The target is the UPF0033 domain-containing protein of Pyrodictium delaneyi: MAQQGEVVDLRGKICPEPYVRAMKLLEQAPKGSVLRIVMDSWRRVIMLVSAVKALGMKVDVAKHDEKSFLITIEKSVEEKKEKS

The starting antibody Fv, numbered sequentially along each chain, is: VH: QVQLTESGPGLVAPSQSLSITCTVSGFSLTDDHVHWVRQPPGKGLEWLVVIYDEGVALYNSALKSRLSISKDNSKSQVFLKMNSLQTDDTAMYYCAREDTMEYWGQGTTLTVSS VL: DIELTQSPATLSVTPGDSVSLSCRASQSIRNFLHWYQQKSHESPRLLIKYGNRLESGIPSRFSGSGSGTDFTLSINSVETEDFGMYFCQQNYRLKSTFGGGTKLEIK

This is the structural model for those sequences.
Amino acid sequence: MAQQGEVVDLRGKICPEPYVRAMKLLEQAPKGSVLRIVMDSWRRVIMLVSAVKALGMKVDVAKHDEKSFLITIEKSVEEKKEKS
Amino acid sequence: QVQLTESGPGLVAPSQSLSITCTVSGFSLTDDHVHWVRQPPGKGLEWLVVIYDEGVALYNSALKSRLSISKDNSKSQVFLKMNSLQTDDTAMYYCAREDTMEYWGQGTTLTVSS
Amino acid sequence: DIELTQSPATLSVTPGDSVSLSCRASQSIRNFLHWYQQKSHESPRLLIKYGNRLESGIPSRFSGSGSGTDFTLSINSVETEDFGMYFCQQNYRLKSTFGGGTKLEIK
Repeated sequence: MAQQGEVVDLRGKICPEPYVRAMKLLEQAPKGSVLRIVMDSWRRVIMLVSAVKALGMKVDVAKHDEKSFLITIEKSVEEKKEKS
Repeated sequence: QVQLTESGPGLVAPSQSLSITCTVSGFSLTDDHVHWVRQPPGKGLEWLVVIYDEGVALYNSALKSRLSISKDNSKSQVFLKMNSLQTDDTAMYYCAREDTMEYWGQGTTLTVSS
Repeated sequence: DIELTQSPATLSVTPGDSVSLSCRASQSIRNFLHWYQQKSHESPRLLIKYGNRLESGIPSRFSGSGSGTDFTLSINSVETEDFGMYFCQQNYRLKSTFGGGTKLEIK
């Protein structure tokens, strides 16, 4: 079932790099949950979307506001692989 | 005071490449992004591509294999290239600023004809 | 890709009539819908952004409404300068798209 739909705001950008933060959130997310991430750099959005698709997960990108994007990721229940 | 001006070759033969330039003033390409939009004679508007302030682009899916975009921030210029031109690429080509496109250039006409 | 369907294709009216132009999206685009006017041999001109925000310098007889999938541009008491093409545009998902346009012409 979808979780609260909490939105994690990664705009602005310092360290750690927003892409790295997003990947850690995805790793830590429960299987079957939905992550909603806001980013303001198209380069980082492309990186994240590519990584999520490579993991076989569903991903959607839409505008959040005039300068930012909302990335919605469904963490697959089949993403039950051994971590490192 | 924001202005965009397109320039290009006017007439090209089929199978050749289009190269057109959008020269901007009144804003910096490091702060805002630029779109290209075309309009065949008597027809509607077709969005082609956007290049973002950090230099990364998003392309119209149907045309992606033939399009490339780049820019030179210091010269305030955006460059559009389209390969393998066909007669149905004949259109007015516009550049516009921002997603809500409040500023447009006056356009440059491309005719693709043998 | 999100398709925008504009209707009618052509609208013939007399100056002074009030009219509504429709733009329908193939999926929800929230309020990321913008309206443009284009007169012969001119570049498009932004009228309304984000569904209902009138752009500076645009006459108040123009207004926009709707959200989600159904949007309307209204012109209260059409003037002779209003004849031309009207396009809607979305920028909600990755790639922007335009509707096919509505021609507003004198009856």

All structures and binding effects here are computed predictions, not measurements.

## Variant 1

Problem: VL R53 in CDR-L2 forms a salt bridge with target E66, while VL Y92 in CDR-L3 lies against target strand residues A62 and K63. Is VL R53→K with VL Y92→R neutral for binding?

Solution: No, it is predicted to be detrimental, and the start remains the incumbent. The shorter lysine loses the bridge despite its charge. VL R92 hydrogen-bonds to the backbone of target K63 but no longer packs against that residue. Either loss could matter.

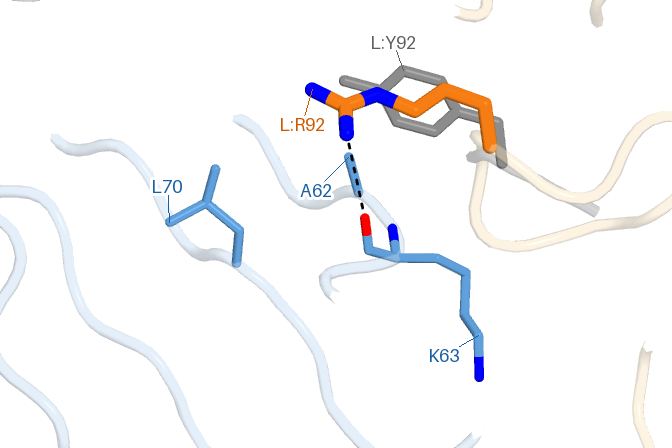
VL Y92→R, with the old side chain gray, the new one orange, and target A62, K63 and L70 blue. Only one of the repeated predictions is pictured each time, with dashes for its possible hydrogen bonds; the description keeps to bonds found in a majority of the models.

## Variant 2

Problem: VH A57 in CDR-H2 grazes target helix residues W42 and I46. Does VH A57→L, with Y92→A at VL's strand contact, render the binder less effective?

Solution: Yes, less effective in the model. VH L57 finds no stable contact, VL A92 keeps only its backbone hydrogen bond to target K63, and the pose shifts. A methyl group probably covers too little of the strand.

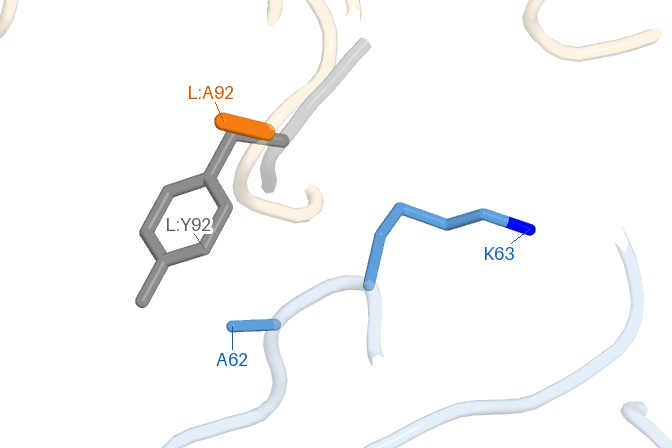
VL Y92→A beside target A62 and K63.

## Variant 3

Problem: VL F32 in CDR-L1 rests on target K63 and D65, and VL R53 pairs with target E66. What is the effect of VL F32→Q with VL R53→Y?

Solution: Negative, by prediction. VL Q32 hydrogen-bonds to the target backbone at K63 and H64, but target E66 loses its salt bridge and its contact with VL Y50. The new bonds apparently cannot repay the lost packing and charge pairing.

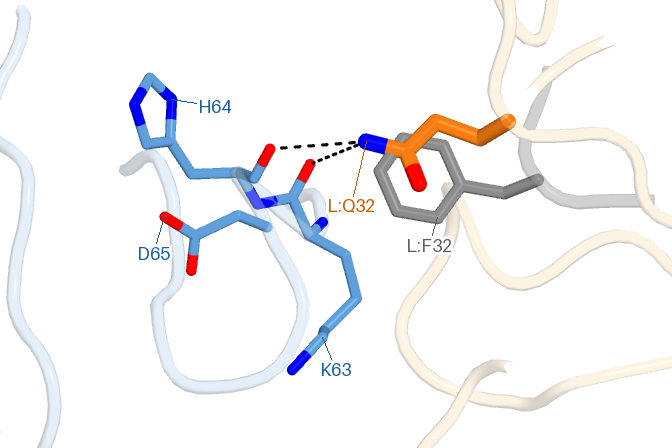
VL F32→Q beside target K63, H64 and D65.

## Variant 4

Problem: VH A57 skims the target helix, and VH D99 in CDR-H3 bridges to target K63. Would you expect VH A57→G with VH D99→E to loosen the binder's hold?

Solution: No, the predicted hold tightens, and this becomes the incumbent. VH G57 has no steady partner, while VH E99 keeps the bridge. VH H33 now meets target W42, VH D53 pairs with target R43, and VL R93 bonds to target V61's backbone. A longer acid or a more flexible loop may help the binder settle.

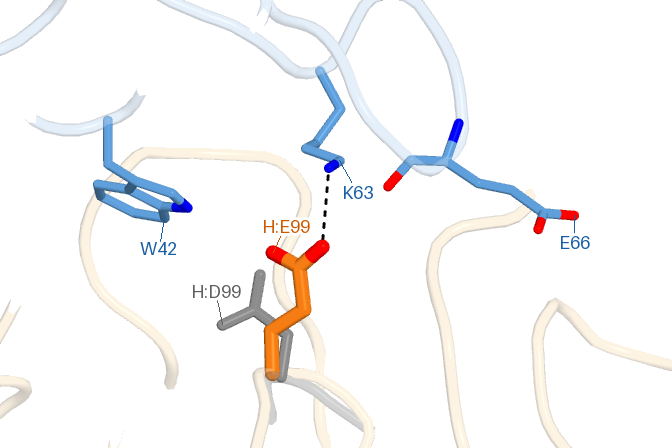
VH D99→E near target W42, K63 and E66, with the old binder laid onto the new pose.

## Variant 5

Problem: VH V56 touches target I46, while VL Y92 covers target A62 and bonds to K63's backbone. Does VH V56→S with VL Y92→P make a better binder?

Solution: No, a worse one is predicted. Serine only brushes the helix, proline loses the packing on target A62, and the contacts just gained by VH H33, VH D53 and VL R93 disappear. Poorer nonpolar coverage is a plausible cause.

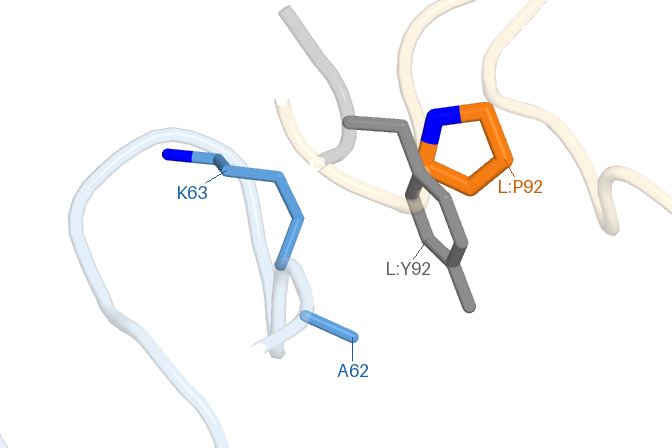
VL Y92→P beside target A62 and K63.

## Variant 6

Problem: In CDR-H2, VH Y52 lies against target W42 and I46, while VH E54 has no stable partner. Is VH Y52→F with VH E54→F a neutral change?

Solution: No, it is computed to be beneficial, and both mutations carry forward. VH F52 keeps the tyrosine's contacts, and VH F54 spreads across target W42, R43 and I46. Covering this largely hydrophobic patch seems to outweigh losing the VH D53 bridge and VH V56 packing.

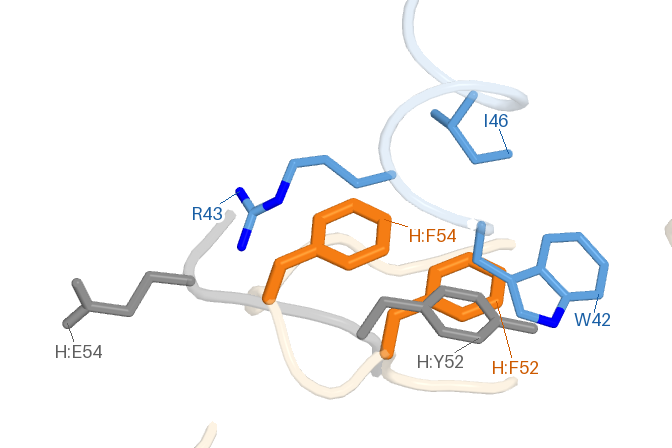
VH Y52→F and VH E54→F beside target W42, R43 and I46.

## Variant 7

Problem: In CDR-L3, VL R93 bridges to target D60, bonds to V61's backbone and touches A62, while VL S96 makes no lasting contact. Does VL R93→K with VL S96→L render the binder less effective?

Solution: No, it is predicted to be more effective and becomes the incumbent. Lysine keeps the bridge and packing without the backbone bond, and leucine gains no target partner. The contacts do not explain the improvement.

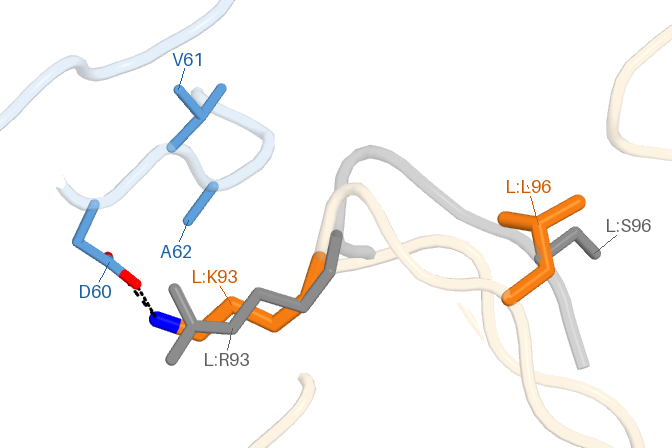
VL R93→K and VL S96→L with target D60, V61 and A62.

## Variant 8

Problem: VH F52 covers target W42 and I46, and VL N91 grazes target K63. What is the effect of VH F52→L with VL N91→R?

Solution: Negative, as modelled. VH L52 retains target W42 but loses I46, and VL R91 remains peripheral. Leucine may be too small to span the patch as a ring does.

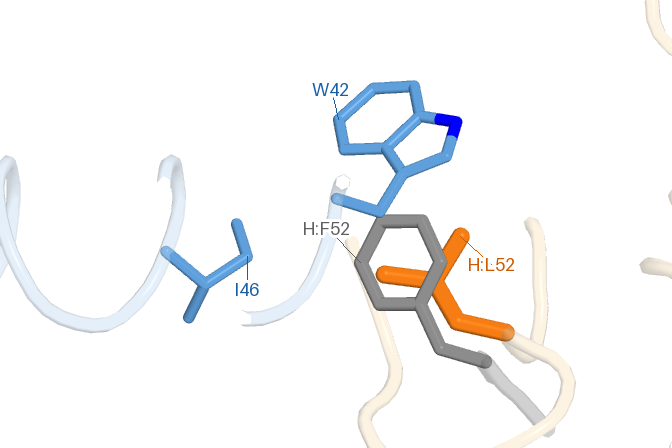
VH F52→L beside target W42 and I46.

## Variant 9

Problem: VH F54 covers the target helix, while VL K93 pairs with target D60 and touches A62. Would you expect VH F54→Q with VL K93→Y to loosen the hold?

Solution: Yes, the predicted hold loosens greatly. Glutamine makes no stable contact, and tyrosine keeps target A62 but has no charge to offer D60. Losing hydrophobic packing and a salt bridge together probably explains the large drop.

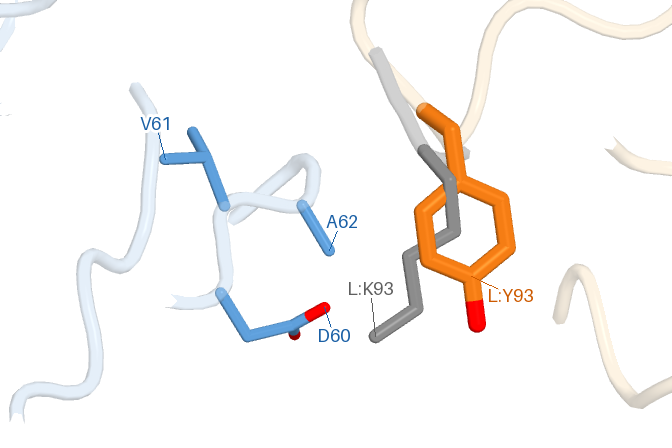
VL K93→Y beside target D60, V61 and A62.

## Variant 10

Problem: VH E99 touches and hydrogen-bonds to target W42 and bridges to K63. VL L94 nestles against target W42 and V61. Does VH E99→Y with VL L94→F make a better binder?

Solution: No, the prediction is a worse one. Both rings touch target W42, but the hydrogen bond, bridge and V61 contact vanish. Aromatic bulk seems a poor substitute for matched charge and shape.

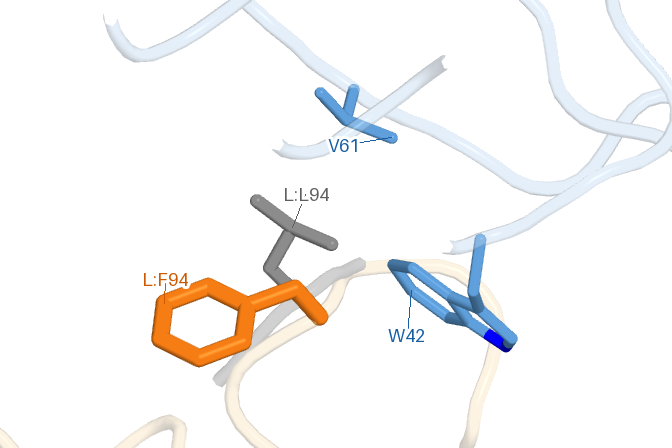
VL L94→F beside target W42 and V61.

## Variant 11

Problem: VH F54 contacts target W42, R43 and I46, and VL F32 contacts target K63 and D65. Is VH F54→Y with VL F32→Q neutral for binding?

Solution: No, it is predicted to be strongly detrimental. VH Y54 loses target W42, VL Q32 loses target D65, and VL R30 gives up a bond to target K63's backbone. The added hydroxyl may fit poorly, though VL Q32 also appears in an earlier losing variant.

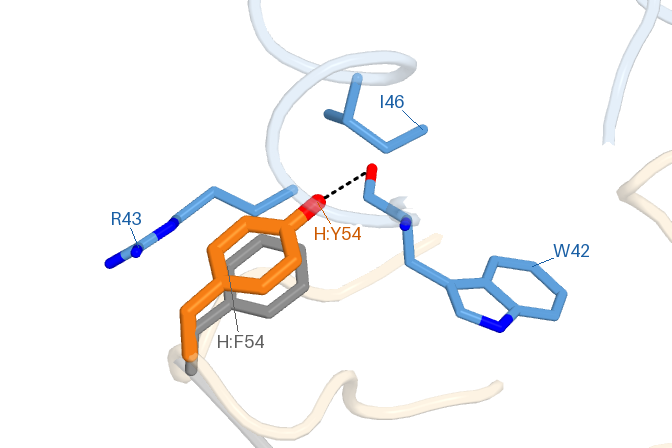
VH F54→Y beside target W42, R43 and I46.

## Variant 12

Problem: VH F52 sits on target W42 and I46, with VL N91 at the fringe of target K63. Does VH F52→W with VL N91→K render the binder less effective?

Solution: Yes, less effective by prediction. Both positions keep their contacts, but VH E99 loses its bridge to target K63. The larger ring or the added positive charge might disturb that pairing.

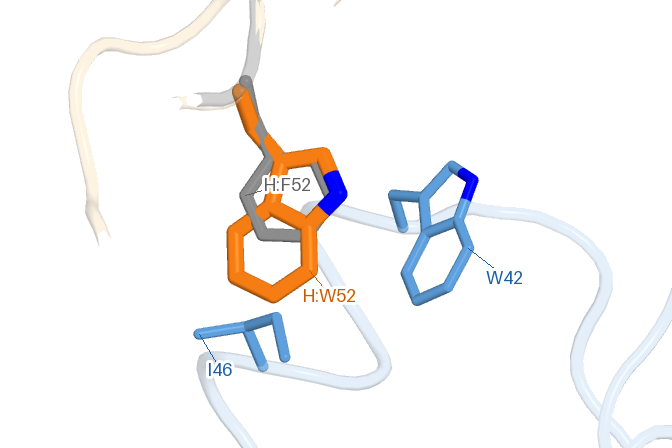
VH F52→W beside target W42 and I46.

## Variant 13

Problem: VH F52 meets the target helix, and VL Y50 in CDR-L2 leans on target E66. What is the effect of VH F52→Y with VL Y50→F?

Solution: Neutral, or nearly so in the model, and the incumbent stays. Both rings keep their partners, suggesting that neither hydroxyl matters much. This hints that VH F54 drives the gain in variant 6.

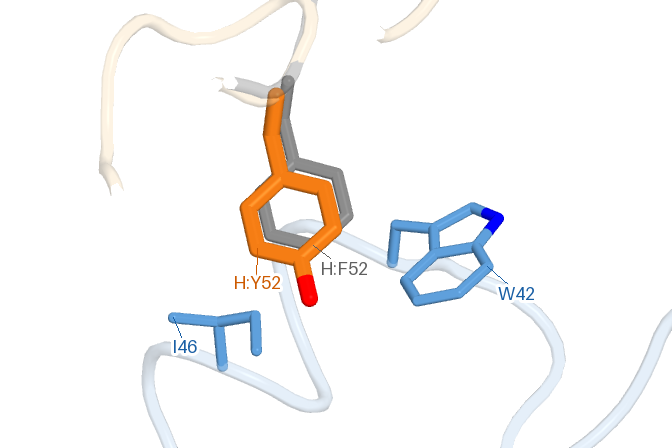
VH F52→Y beside target W42 and I46.

## Variant 14

Problem: VH F54 spans target W42, R43 and I46, while VH L58 just reaches target I46. Would you expect VH F54→L with VH L58→D to loosen the hold?

Solution: Yes, the modelled hold loosens sharply. VH D58 bridges to target K53, but the pose shifts, VH L54 has no steady contact and VL Y92 loses its packing. The new bridge apparently cannot compensate.

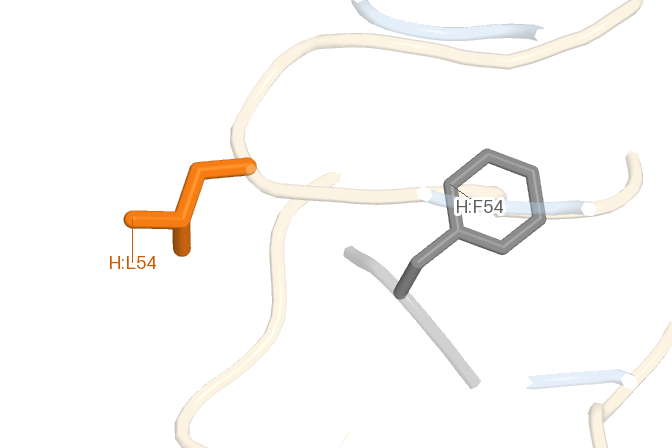
VH F54→L, with the old binder laid onto the new pose and no target residue close enough to draw.

## Variant 15

Problem: VL Y50 touches target E66, and VL L94 touches target W42 and V61. Does VL Y50→E with VL L94→R make a better binder?

Solution: No, it is computed to be worse. VL E50 puts a negative charge beside target E66, VL R94 loses target V61, and the VH E99 bridge breaks. Repulsion and poorer packing probably both contribute.

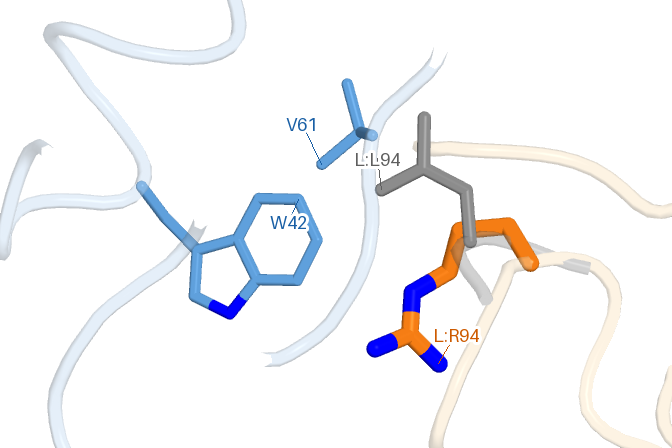
VL L94→R beside target W42 and V61.

## Variant 16

Problem: VH F54 covers the target helix, and VL Y92 covers target A62 and K63. Is VH F54→S with VL Y92→L a neutral change?

Solution: No, it is highly detrimental in the prediction. Serine merely grazes target I46, and leucine loses packing on target K63 while keeping A62 and the backbone bond. Neither seems able to replace a ring's broad surface.

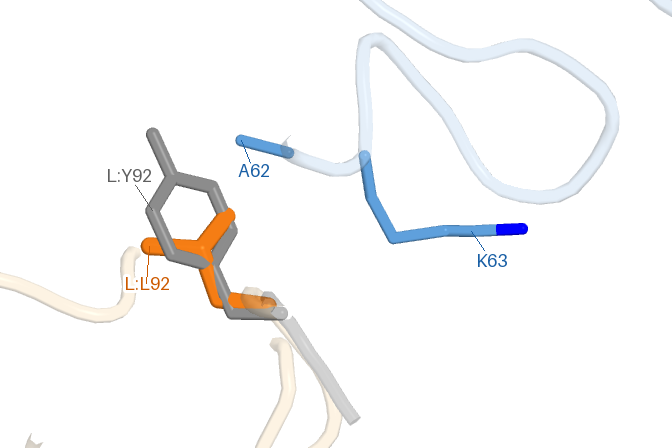
VL Y92→L beside target A62 and K63.

## Variant 17

Problem: VH F52 rests on target W42 and I46, and VL Y50 on target E66. Does VH F52→P with VL Y50→F render the binder less effective?

Solution: Yes, less effective as modelled. VL F50 keeps its contact, but VH P52 trades target W42 for R43, and VH F54 loses target W42 and I46. Since VL F50 seems tolerated in variant 13, proline reshaping CDR-H2 is the likelier cause.

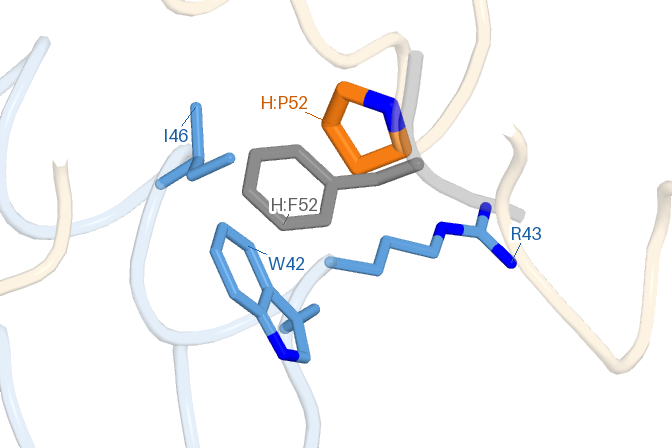
VH F52→P near target W42, R43 and I46, with the old binder laid onto the new pose.

## Variant 18

Problem: VH F52 contacts target W42 and I46, and VL Y92 contacts target A62 and K63. What is the effect of VH F52→M with VL Y92→K?

Solution: Negative, by a large predicted margin. Methionine additionally reaches target V49, but the pose shifts, VH F54 leaves the helix and VL K92 keeps only its backbone bond. The flexible side chains may fail to seat the binder as the rings do.

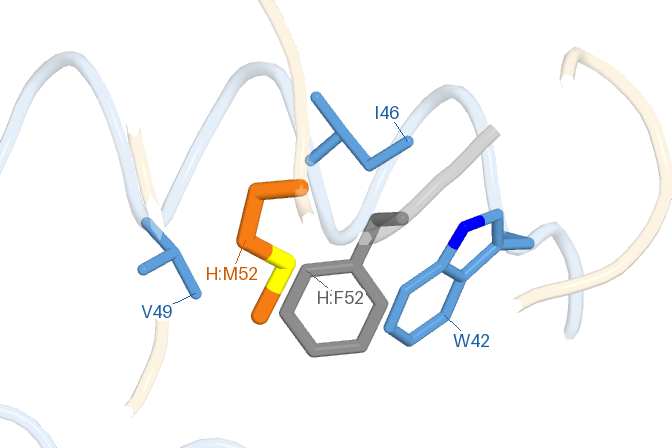
VH F52→M near target W42, I46 and V49, with the old binder laid onto the new pose.

## What the target wants

The best design is variant 7, predicted to bind far better than the start, with a confidently modelled interface. It carries VH Y52→F, E54→F, A57→G and D99→E, plus VL R93→K and S96→L: VH: QVQLTESGPGLVAPSQSLSITCTVSGFSLTDDHVHWVRQPPGKGLEWLVVIFDFGVGLYNSALKSRLSISKDNSKSQVFLKMNSLQTDDTAMYYCAREETMEYWGQGTTLTVSS VL: DIELTQSPATLSVTPGDSVSLSCRASQSIRNFLHWYQQKSHESPRLLIKYGNRLESGIPSRFSGSGSGTDFTLSINSVETEDFGMYFCQQNYKLKLTFGGGTKLEIK

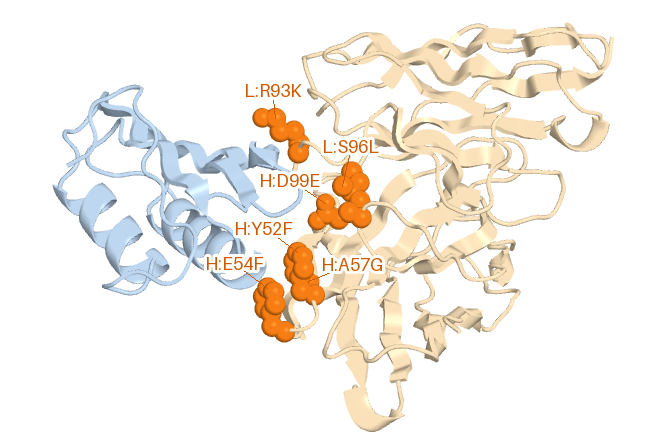
The final complex, with the target pale blue, the binder pale orange and side chains that differ from the start as orange spheres.

On the target helix at W42, R43 and I46, the predictions favor phenylalanine at VH 54 and phenylalanine or tyrosine at VH 52. Every variant that replaces VH F54 fares far worse, even with tyrosine.

Along the target strand and loop, they favor complementary charges: VL K93 for target D60, VH E99 for target K63 and VL R53 for target E66. Packing comes from rings at VL 32, 50 and 92, and from leucine at VL 94, between target W42 and V61.

The predictions disfavor giving up those rings, putting an acid beside target E66, or adding positive charge at VL 91 or 94. Because the mutations come in pairs, each preference at a single position remains an inference.